A protein surface that sets nonpolar side chains among acidic ones poses a double problem: a partner must cover the hydrocarbon while leaving each carboxylate either water or a polar group to pair with. The site considered here, on an MmcQ/YjbR family DNA-binding protein from Desulfovibrio, is such a surface, and its partner is a helical minibinder of 79 residues.

Target sequence: MPARGAILAYVREKFGTEPEYPWARYPHYAVLRHQQGRKWYALIMDVPPDRLGLAGDGPVEIINLKSDGALDLLISGTPGILPAYHMDKRHWVSILLDGGITPEELFALIDASHALTGGRAGGPRRHRMPLAK

Starting binder: GLDPNSPEGRRAADLAEARRVKARSRAVYIFYKRFLRQAPSPEARRRLKRKYRRIARDFIARIKDPQIKRLYREYFRAQ

Whether a change strengthens or weakens binding is a computed prediction, as are all the structures, and no experiment has checked either. Each step makes substitutions in the parent, the best binder so far, and is judged against it.

The first step combines A23Y and D65N and is predicted to boost binding greatly. In the binder's first helix, A23 only grazes target A108, D111, A112 and A115, whereas tyrosine rests against D111 and A115. Binder position 65 lies in a loop and has no lasting contact as either residue. The ring may cover more surface, and removing a negative charge may suit an acidic site, but this step cannot separate the two effects. Both substitutions pass into the new parent.

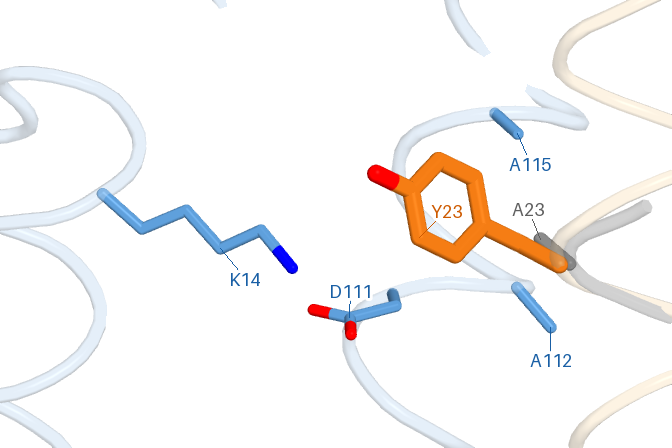
A23Y beside target D111, A112 and A115, with the old side chain gray, the new one orange and target residues blue. The close-ups each come from a single predicted structure, whose polar contacts are dashed; some don't hold up in repeat predictions, and the text doesn't count them.

With R34Y, predicted affinity falls sharply. In the parent, this first-helix arginine forms a salt bridge with target E105, which a neutral phenol cannot reproduce. The variant cannot be placed reliably on the target, so the lost ion pair is a plausible explanation only.

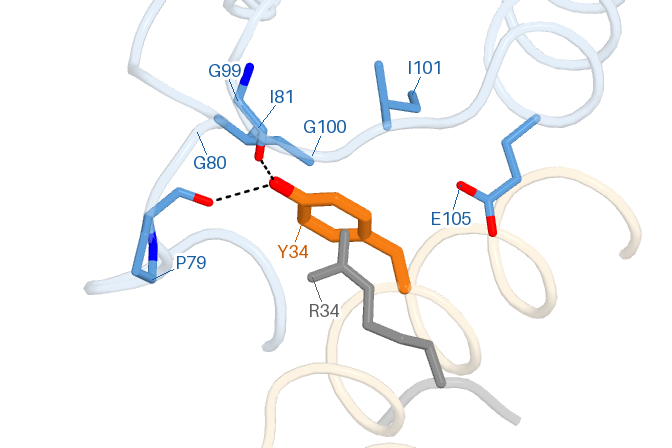
R34Y near target I81, I101 and E105.

R24Y leaves predicted binding about level. Binder R24 lies against target D68 and pairs with its charge. Tyrosine still touches D68 and also meets target L71, hydrogen bonding to its backbone. These contacts may compensate for the salt bridge, but without a clear gain the parent keeps arginine.

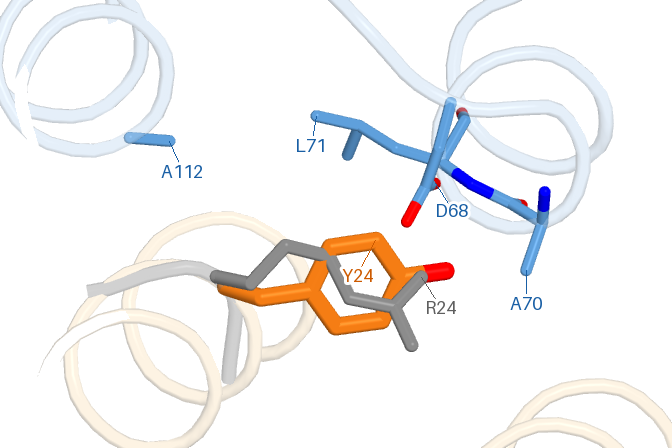
R24Y with target D68, A70 and L71.

F31R underperforms in silico. Binder F31 reaches from the first helix into a largely nonpolar pocket formed by target L74, I75, I81, E105 and L109. Arginine keeps contact with I75, forms a salt bridge with E105, and hydrogen bonds to target T78 and the L74 backbone, but it loses I81 and L109. The new polar bonds apparently do not repay the loss of a buried ring.

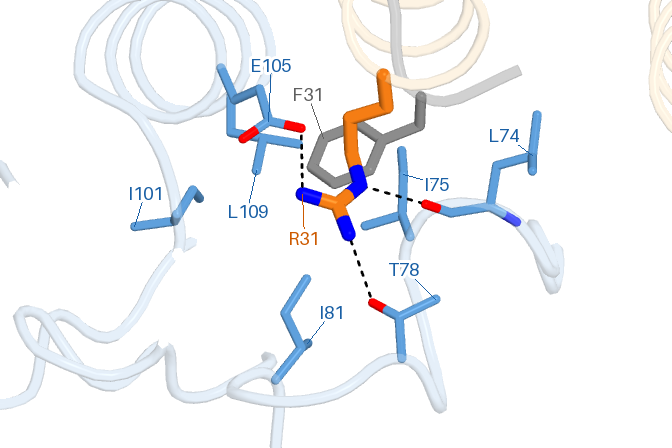
F31R among target L74, I75, T78, I81, E105 and L109.

R34I is expected to reduce affinity. Isoleucine exchanges the salt bridge for packing against target I101 and E105, and the binder shifts. Binder R37 now pairs with E105, while binder R20, A27 and I30 lose contact with target A115, A108 and E104, respectively. This suggests that the ion pair at position 34 helps to position the whole helix.

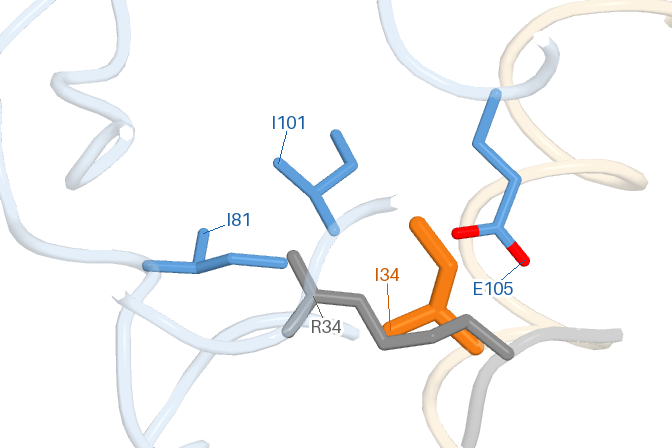
R34I by target I81, I101 and E105, with the old binder laid onto the new pose.

Together, Y32R and R34E are predicted to diminish binding severely. The binder adopts a different pose, in which position 32 brushes target T78 and P79 instead of L74, and E34 finds no stable partner. Repulsion from target E105 is a likely cause, given the other results at position 34, although Y32R may contribute.

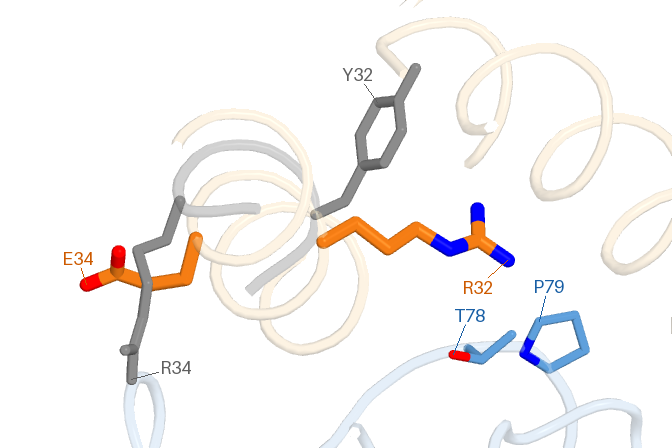
Y32R and R34E with target T78 and P79, the old binder superposed on the new pose.

The pair F31H and I55V underperforms by a wide margin in silico. Histidine retains target I75, E105 and L109 and hydrogen bonds to the E105 backbone, but gives up L74 and I81. In the binder's second helix, valine keeps target A70 and no longer reaches L74. Both substitutions withdraw hydrocarbon from the same patch, and either could account for the decline.

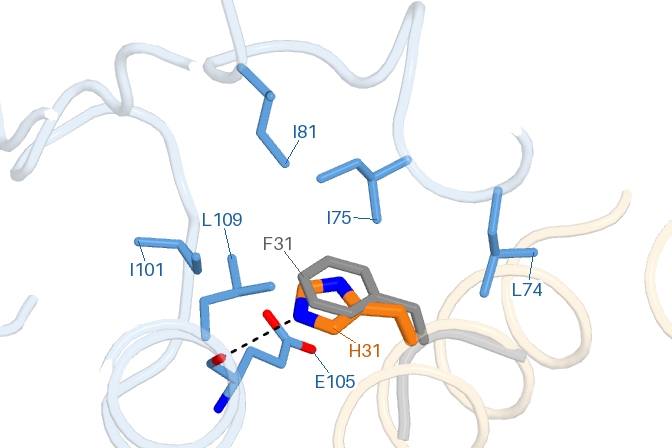
F31H among target L74, I75, I81, E105 and L109.

When Y23K accompanies Y32F, predicted affinity falls steeply. In the parent, Y23 lies on target D111 and A115, and Y32 only skims target L74. Lysine might seem a natural partner for D111, but the variant has no dependable modelled pose, so contacts cannot explain the result.

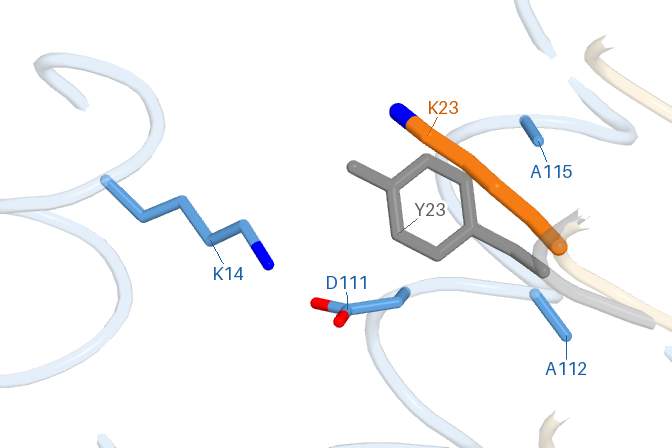
Y23K near target K14, D111, A112 and A115.

F31L is predicted to diminish binding. Of the pocket that surrounded the phenyl ring, leucine engages only target L109, and neighbouring binder I30 loses target E104. Nonpolar character alone seems insufficient here: the pocket probably also needs the reach and broad face of phenylalanine.

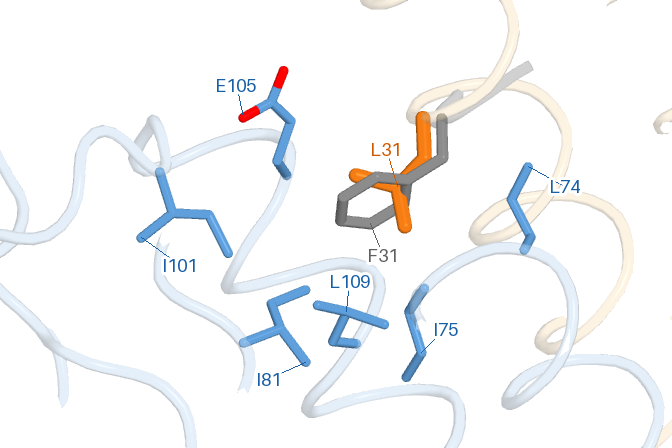
F31L with target L74, I75, I81 and L109.

Y23A with Y32F performs about as well as the parent in silico and is not carried forward. Alanine touches target D111 but loses the packing on A115, and F32 skims target L74 as tyrosine did. This variant differs from the Y23K, Y32F variant only at position 23, which implicates lysine in that decline, perhaps through the nearby charge of target K14. It also casts doubt on tyrosine as the source of the first gain, though D65N has not been tested alone.

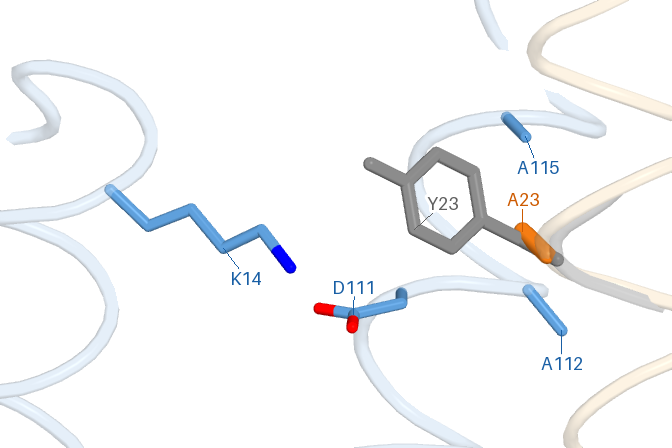
Y23A near target K14, D111, A112 and A115.

Combining F31H with L48H is expected to reduce affinity greatly. Histidine again bonds to the target E105 backbone while losing L74 and I81. Position 48, in the binder's second helix, has no persistent target contact before or after, so any effect there may act through the fold. Two poor results suggest that imidazole is too polar or too small for the pocket, although each involves a second substitution.

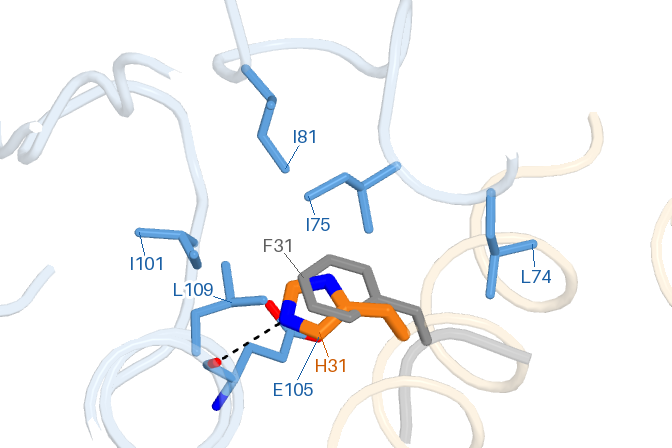
F31H with target I75, I81, E105 and L109.

V28M is predicted to boost binding greatly. In the parent, this first-helix valine touches only target L74, whereas methionine spans L71 and L74. Binder A27, Y52 and F59 also gain contact with target L71, L74 and A70, respectively, although F31 releases L74. The longer, flexible side chain probably fits between the leucines and lets both helices settle onto the target. This variant becomes the parent.

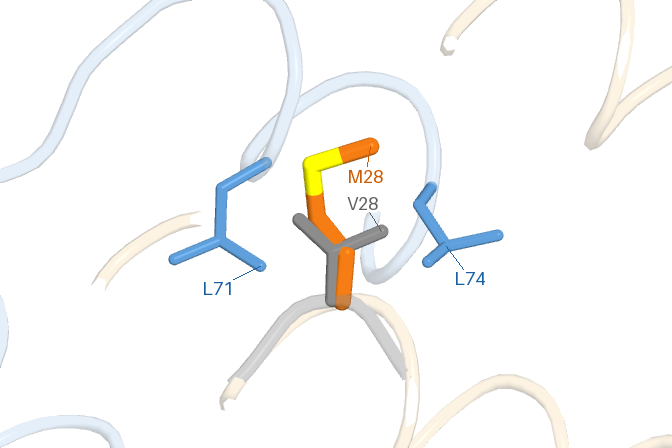
V28M beside target L71 and L74.

With F31L and F35L, predicted affinity falls. L31 touches target L74, I75 and L109 but lacks the ring's contacts with I81 and E105. L35, a turn along the helix, lies on L74 as F35 did. The result agrees with that of F31L alone and leaves the cost of F35L unresolved.

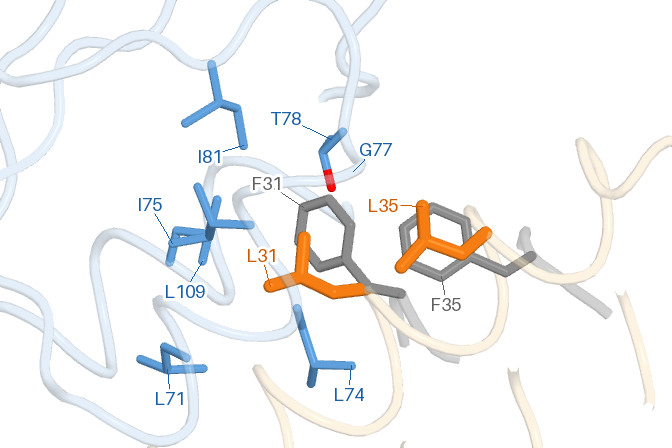
F31L and F35L among target L74, I75, I81 and L109.

R20D underperforms the parent in silico. Binder R20, in the first helix, lies along target A115 and L116, which the short aspartate scarcely reaches. Binder R26 also loses a salt bridge with target D111, along with its close approach to the like charge of target K14. R20 has no salt bridge of its own, so its value probably lies in its long aliphatic stem, though the added negative charge may matter too.

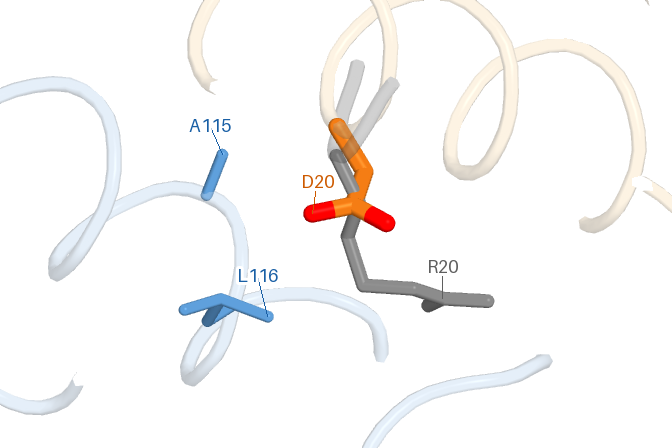
R20D beside target A115 and L116.

Y23A and R24T together are expected to enhance affinity. Alanine keeps target A112 while giving up D111 and A115. Threonine stays against target D68 but loses both the salt bridge and contact with target L116. The binder's second helix takes over, with R62 pairing with D68 and F59 packing against it. Binder F35 also gains target I75, and binder R26 no longer sits close to target K14. The smaller side chains may allow better overall seating, but neither earns the credit alone. Both are carried forward.

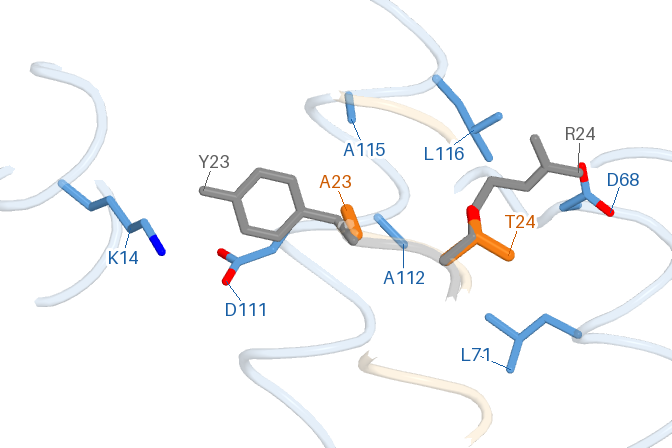
Y23A and R24T with target K14, D68, D111, A112 and L116.

G1E with R34K makes little difference to predicted affinity. The binder's terminal glycine only brushes target R120, and glutamate there holds no contact. Lysine preserves the salt bridge to target E105 and packs against that residue. Set beside tyrosine, isoleucine and glutamate, it suggests that positive charge is what matters at position 34. The parent is retained.

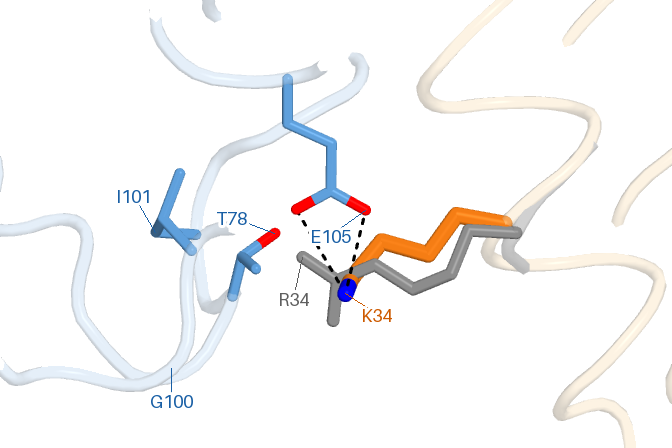
R34K near target G100, I101 and E105.

I30T is on a par with the parent in silico and is not adopted. Threonine, branched like isoleucine, lies against the same target residues, E104 and E105. Elsewhere binder K33 gains a salt bridge to E104 and binder F35 loses target I75. This acidic edge appears to accept either a polar or a nonpolar side chain.

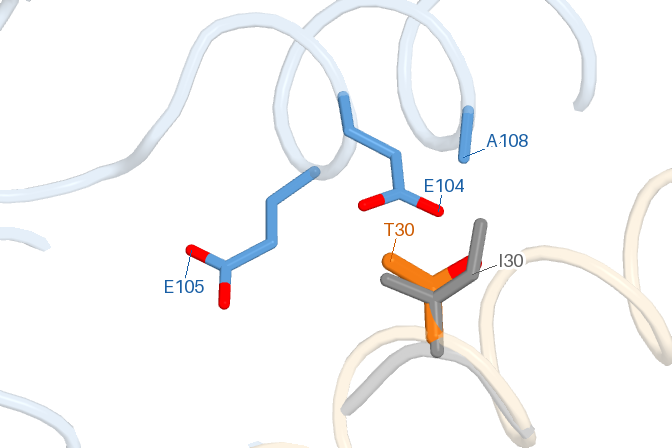
I30T beside target E104, E105 and A108.

R26M with A27D is predicted to diminish binding. Binder position 26 has no stable target contact in either this parent or the variant. A27 sits against target L71 and A108, and aspartate keeps both and adds L109, while binder R20 and I30 lose target A115 and E104. Burying a carboxylate among nonpolar groups is the likely penalty, although an effect of R26M cannot be excluded.

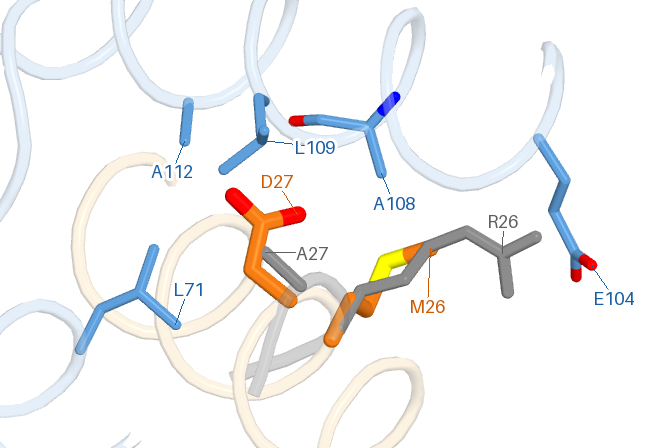
A27D and R26M with target L71, A108 and L109.

The best design overall is therefore the one produced by Y23A and R24T. It differs from the start by R24T, V28M and D65N, far outperforms it in silico, and has a confidently modelled interface.

Final binder: GLDPNSPEGRRAADLAEARRVKATSRAMYIFYKRFLRQAPSPEARRRLKRKYRRIARDFIARIKNPQIKRLYREYFRAQ

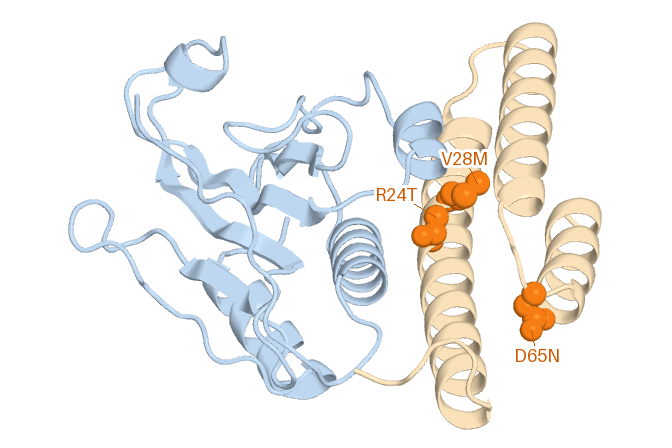
The final complex, with the target pale blue, the binder pale orange and side chains that differ from the start as orange spheres.

For this target, the predictions favor a well-filled nonpolar centre flanked by positive charges. On the binder's first helix, the centre calls for phenylalanine at 31 against target I75, I81 and L109, and a long nonpolar side chain such as methionine at 28 across target L71 and L74. Binder A27 and F35, with Y52, I55 and F59 from the second helix, complete the cover. At the flanks, arginine or lysine at 34 pairs with target E105, binder R62 pairs with target D68 in the design with small residues at 23 and 24, and a long side chain at 20 reaches target A115 and L116. Position 30 accepts isoleucine or threonine. The predictions disfavor smaller or more polar residues at 31, loss of the positive charge at 34, lysine at 23, and aspartate at 20 or, less certainly, at 27.